The surface this binder covered on Rhodanese-like domain-containing protein 15, a chloroplast protein from Arabidopsis thaliana, was made up mostly of a loop near the start of the chain and the helix that follows it. It offered small nonpolar side chains and exposed backbone, with charged residues nearby.

Target sequence: AVKIPTSVPVRVARELAQAGYRYLDVRTPDEFSIGHPTRAINVPYMYRVGSGMVKNPSFLRQVSSHFRKHDEIIIGCESGQMSFMASTDLLTAGFTAITDIAGGYVAWTENELPVEE

The starting design, a 73-residue minibinder with two helices: MSFEELVELLEIVEESVKNKRNLIERVREKKRESGNSEKHERALEALRENLAAIEARYRRVKARVEEEEGERR

On the binder's first helix, Asn19 and Lys20 hydrogen bonded to the target's backbone at Ile4 and Ser7, and Arg26 formed a salt bridge with target Glu72. The second helix lay across target Pro9, Val12, Glu15 and Ala19. All structures and outcomes here were computed rather than measured, so they may be mistaken.

Trial 1, Val17Ile/Arg26Lys/Arg28Glu/Glu67Arg, ranked worse than the start, which remained the working design. Only Arg26 among these had touched the target steadily, and lysine lost its contacts with target Glu72 and Ala97. The binder also shifted, and either charge reversal may have contributed.

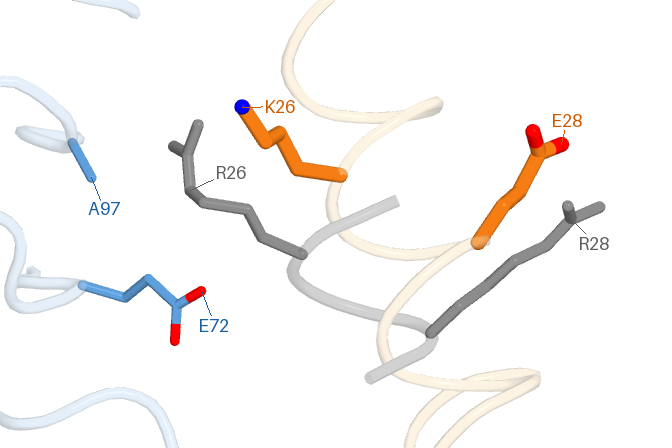
Arg26Lys and Arg28Glu with target Glu72 and Ala97, showing old side chains in gray, new ones in orange and target residues in blue. Throughout, dashed lines are the polar contacts of just the one model drawn; only those that persist from model to model count as bonds in the text.

Trial 2, Glu8Arg/Ile12Tyr/Asn50Tyr/Lys62Arg, ranked about the same and was dropped. Tyrosine extended position 50's reach from target Pro9 to Val8 and Val12, without a net gain. The other edited residues made no steady contact.

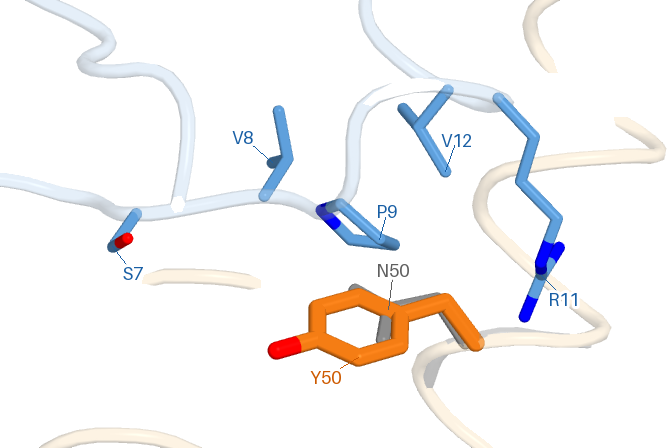
Asn50Tyr with target Val8, Pro9 and Val12.

Trial 3 made one edit, Ala53Glu, which ranked better and entered the working design. Neither residue at this second-helix position touched the target steadily, although binder Leu23 gained contact with target Thr6. These contacts don't readily explain the improvement.

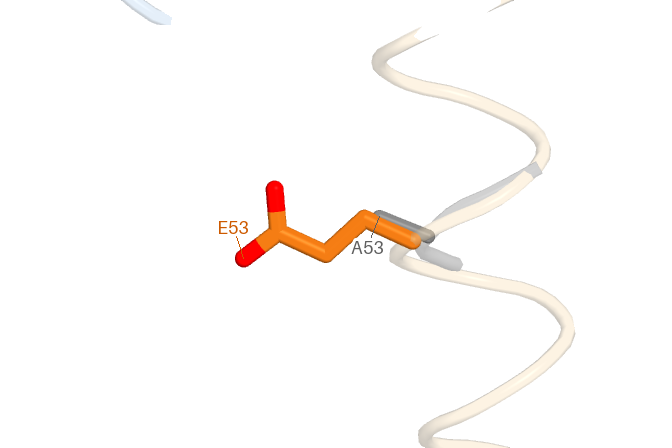
Ala53Glu, with no target residue close enough to draw.

With Ile12Val/Lys20Ile/Arg26Lys/Asn50Tyr, trial 4 ranked better, and all four edits were kept. Ile20 traded a backbone hydrogen bond for light contact with target Thr6, Ser7 and Val8, while Tyr50 sat against target Pro9 as asparagine had. Binder Val12 grazed target Ile4, and Lys26 left target Glu72 and Ala97 to hydrogen bond with the backbone of Thr96. Less polar side chains may suit the target's loop, but no edit was isolated.

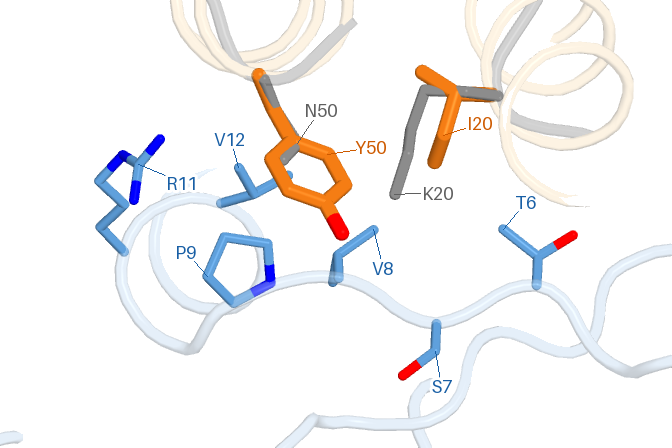
Asn50Tyr and Lys20Ile with target Thr6, Ser7, Val8 and Pro9.

Glu8Leu/Leu9Glu/Lys39Val/Tyr58Phe, in trial 5, ranked about level and was set aside. Val39 kept lysine's contact with target Ala19 but not Gln18, and Leu8 brushed target Val2. Salt bridges from binder Arg42 to target Glu15 and from binder Glu53 to target Arg11, the latter by now present in the working design, disappeared at no net cost.

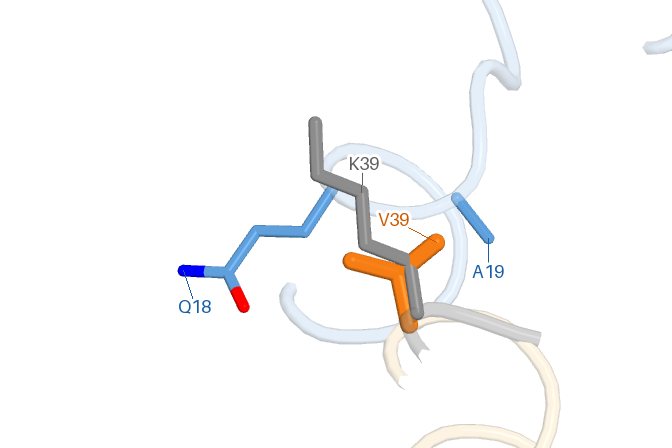
Lys39Val with target Gln18 and Ala19.

Trial 6, Ser2Thr/Ser16Ala/Gly70Arg, made little difference to the ranking and was not kept. Position 16 skimmed target Ile4 with or without its hydroxyl, and the other two had no steady contact.

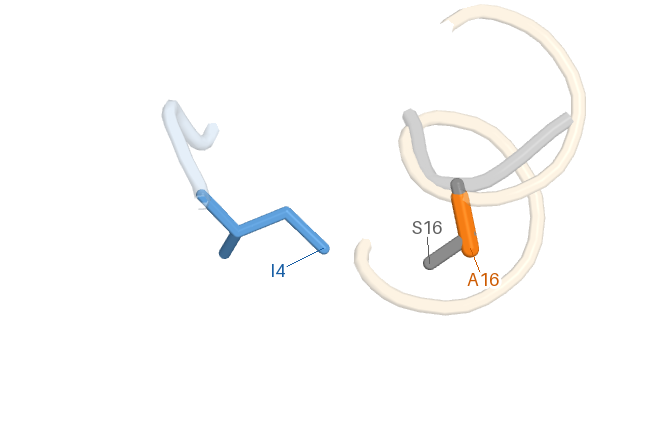
Ser16Ala with target Ile4.

Trial 7 combined Lys26Leu/His40Tyr/Ala43His and ranked far worse. The binder could no longer be placed reliably, so its new contacts were unknown. The old residues had met target Thr96, Ala19 and Glu15, respectively, and extra bulk at position 43 may have crowded the target's helix.

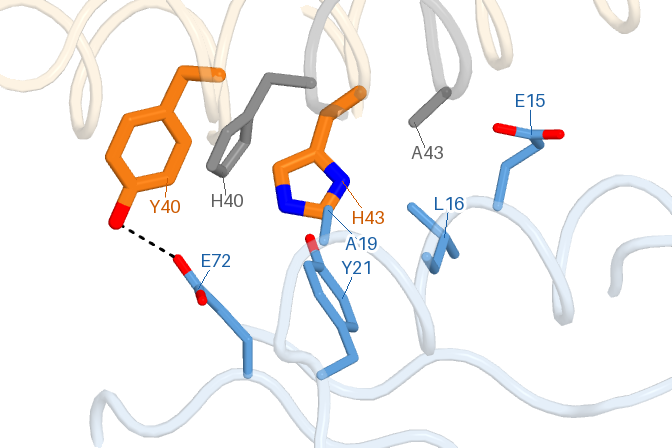
Ala43His and His40Tyr with target Glu15, Leu16, Ala19 and Tyr21.

In trial 8, Lys26Met/Lys30Arg/Lys39Tyr ranked slightly better and became the working design. Met26 exchanged the hydrogen bond to target Thr96 for glancing contact with Tyr21, Glu72 and Ala97. Arg30 preserved a salt bridge to target Glu72, Tyr39 still covered target Gln18 and Ala19, and binder Leu23 settled against target Tyr21. Nonpolar packing around that ring might account for the small gain.

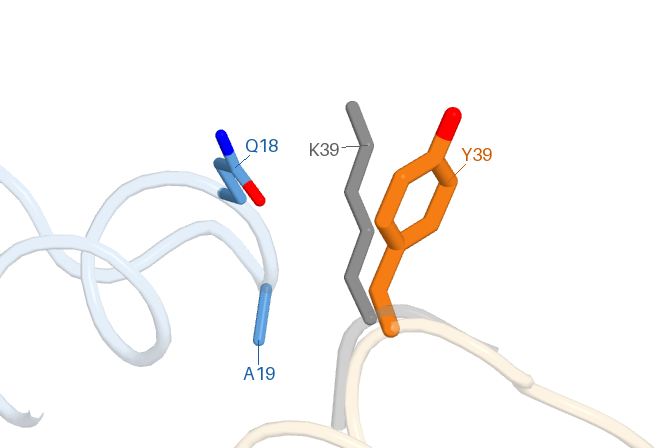
Lys39Tyr with target Gln18 and Ala19.

Trial 9, Met26Lys/Arg30Lys/Ser34Thr/Arg57Lys, roughly tied with the working design, which stayed in place. Lys26 regained the bond to target Thr96, and binder Leu23 left target Tyr21. Lys30 still paired with target Glu72, suggesting that either positive side chain could serve.

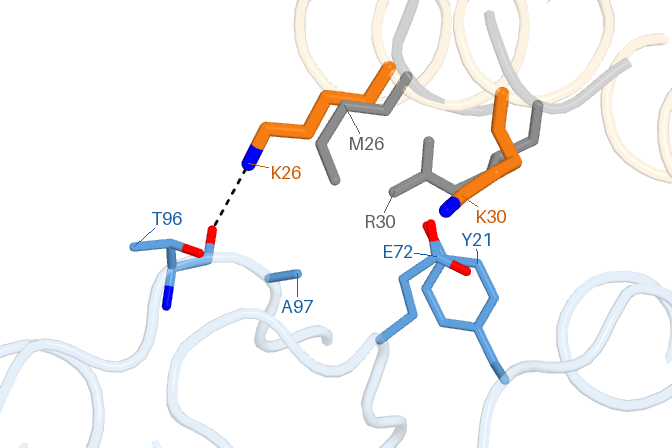
Met26Lys and Arg30Lys with target Tyr21, Glu72, Thr96 and Ala97.

Tyr39Val alone, in trial 10, ranked about the same and was not adopted. Valine held target Ala19 and lost Gln18, so the aromatic ring appeared dispensable.

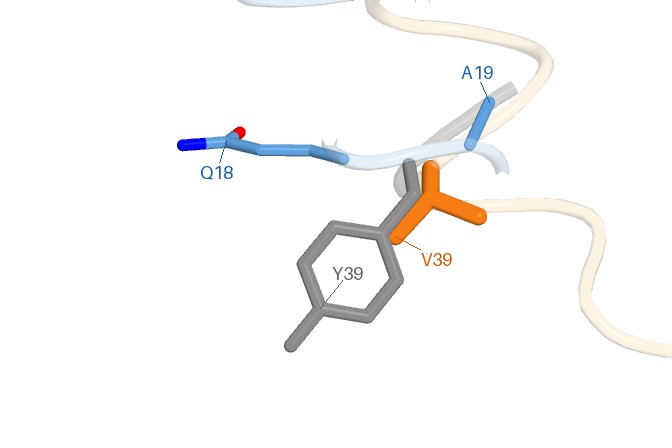
Tyr39Val with target Gln18 and Ala19.

Trial 11, Asn19Met/Met26Leu/Tyr50Trp, ranked far worse. Methionine, lacking asparagine's amide, still touched target Thr6 but lost the hydrogen bond to Ile4. Leu26 made only light contact, while Trp50 spread from target Pro9 across Thr6, Ser7, Val8 and Val12, and the binder shifted. Either the missing bond or the larger ring could have unseated it.

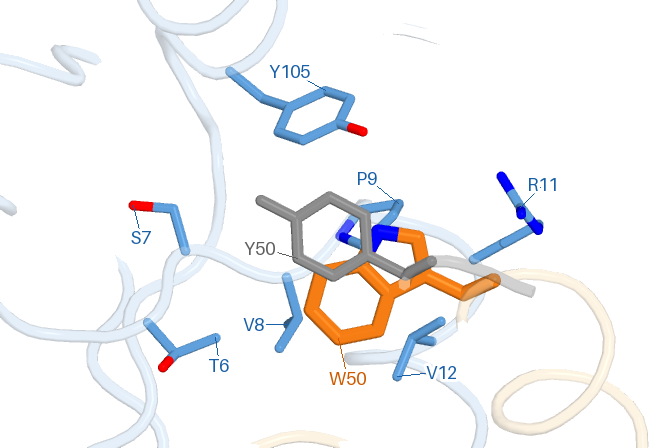
Tyr50Trp with target Thr6, Ser7, Val8, Pro9 and Val12.

After Ile20Ser/Val27Tyr/Arg57Leu in trial 12, the design ranked far worse. No trustworthy arrangement of the complex emerged. Binder Val27 had rested on target Tyr21, where tyrosine may have been too large, and Ser20 removed nonpolar surface that had faced the target's loop.

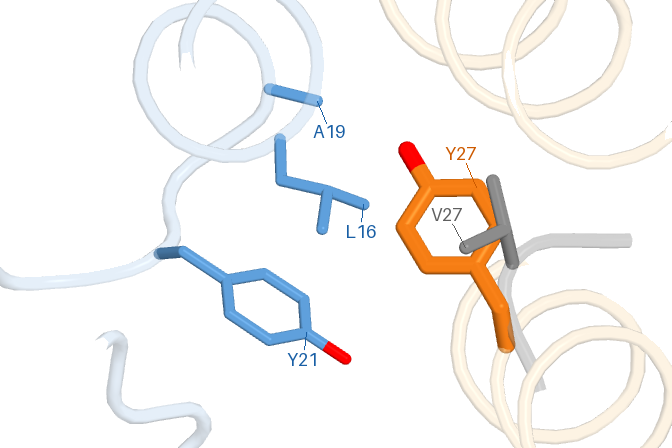
Val27Tyr with target Leu16, Ala19 and Tyr21.

Trial 13 brought Ser16Gln/Leu23Phe/Tyr50Val and also ranked far worse. Phe23 met target Leu16 and Glu72 in place of Tyr21, position 16 went from grazing target Ile4 to a backbone hydrogen bond with Thr6, and Val50 stayed on target Pro9. The binder moved, and its Ala46 left target Val12, perhaps because the larger side chains disturbed the fit.

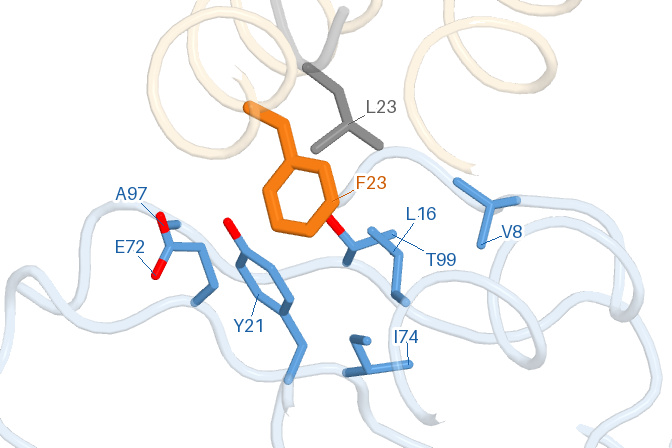
Leu23Phe with target Leu16, Tyr21 and Glu72.

Met26Lys/Arg30Lys/Tyr39Lys/Arg57Lys left the ranking essentially unchanged in trial 14 and was dropped. Lysines at 26, 30 and 39 met target Thr96, Glu72 and Ala19, respectively. This undid all of trial 8, consistent with that gain having been slight.

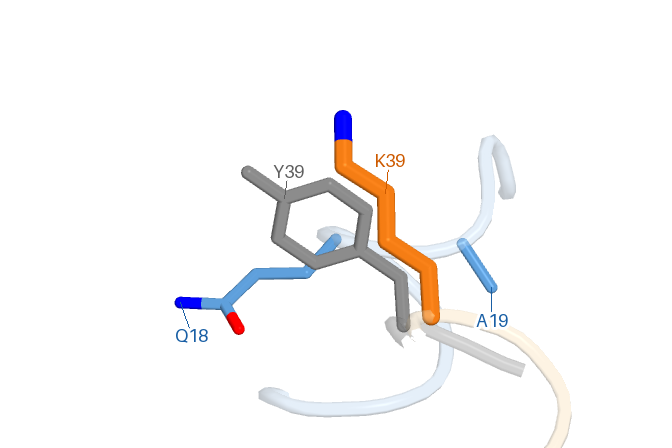
Tyr39Lys with target Gln18 and Ala19.

Trial 15, Val12Ile/Ile20Lys/Tyr39Lys/Tyr50Asn, restored four starting residues and ranked far worse. The contacts offered little explanation: Ile12 leaned on target Ile4, Lys20 recovered its bond to target Ser7, and the other two kept their partners. Since Lys39 had just been tolerated, the loss probably lay among positions 12, 20 and 50.

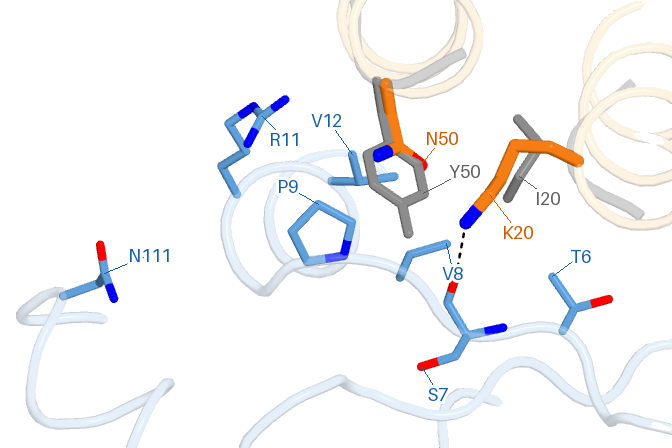
Tyr50Asn and Ile20Lys with target Thr6, Ser7, Val8 and Pro9.

Trial 16, Glu15Met/His40Trp/Glu53Tyr, ranked on a par with the working design and did not replace it. Met15 kept contact with target Ile4, and Trp40 reached target Tyr21 as well as Ala19. Tyr53 swapped the salt bridge with target Arg11 for a hydrogen bond to Glu110, so gains and losses may have cancelled.

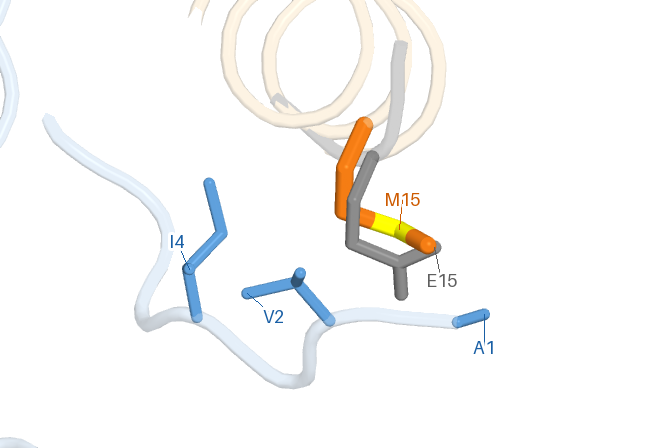
Glu15Met with target Ala1, Val2 and Ile4.

In trial 17, Asn19Thr/Ala43Lys/Arg57Tyr/Arg60His ranked far worse, leaving the binder's placement uncertain. Neither arginine had made steady contact. Likelier causes were losing Asn19's bond to target Ile4 or forcing a long side chain against target Glu15, even one of opposite charge.

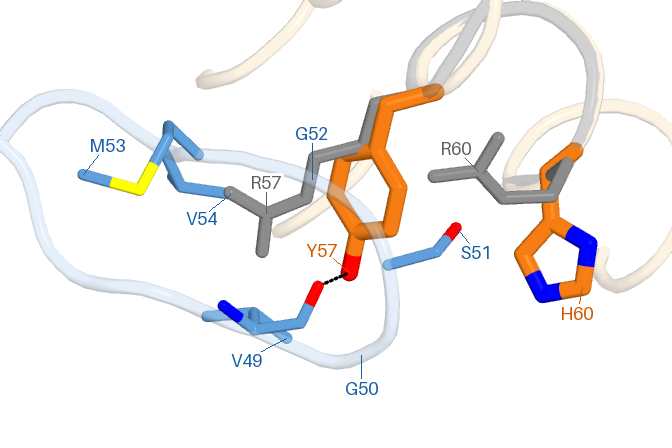
Arg57Tyr and Arg60His, with the old binder laid onto the new pose, and target Val49 through Val54.

The best design was the one from trial 8. It carried Ile12Val/Lys20Ile/Arg26Met/Lys30Arg/Lys39Tyr/Asn50Tyr/Ala53Glu, ranked far better than the start and had a confidently predicted interface.

Final sequence: MSFEELVELLEVVEESVKNIRNLIEMVRERKRESGNSEYHERALEALREYLAEIEARYRRVKARVEEEEGERR

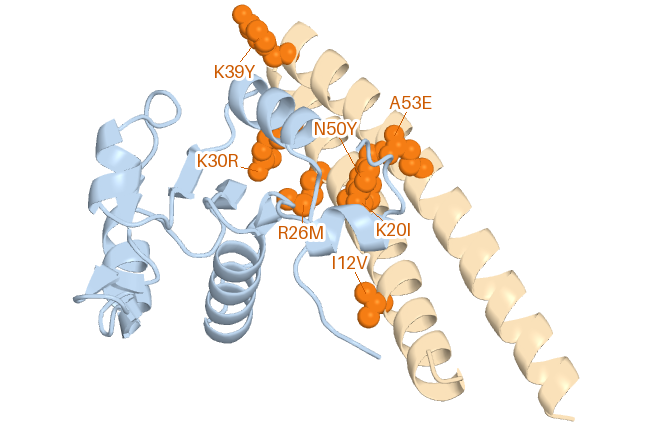
The final complex, with the target in pale blue, the binder in pale orange and side chains that differ from the start as orange spheres.

Along the target's loop, the predictions favored binder Asn19 bonding to the backbone of target Ile4, accompanied by Val12, Ile20 and Tyr50 on the binder, the last resting on target Pro9. That trio had support only as a group. Against target Tyr21, they favored the modest nonpolar side chains of binder Leu23 and Val27. Along the target's helix, binder Ala43 lay on target Glu15, while binder Ala46 and Leu47, neither of which was varied, covered target Val12.

Around that core, the favored design placed a positive residue at 30 opposite target Glu72 and glutamate at 53 opposite target Arg11. Ala53Glu was the only edit shown to rank better alone, though its salt bridge seemed replaceable, and binder positions 26 and 39 accepted varied side chains. The changes to avoid, all inferred from combined edits, were replacing Asn19, putting polar residues at 20, adding bulk at 23, 27 or 43, and exchanging Tyr50 for something larger or smaller.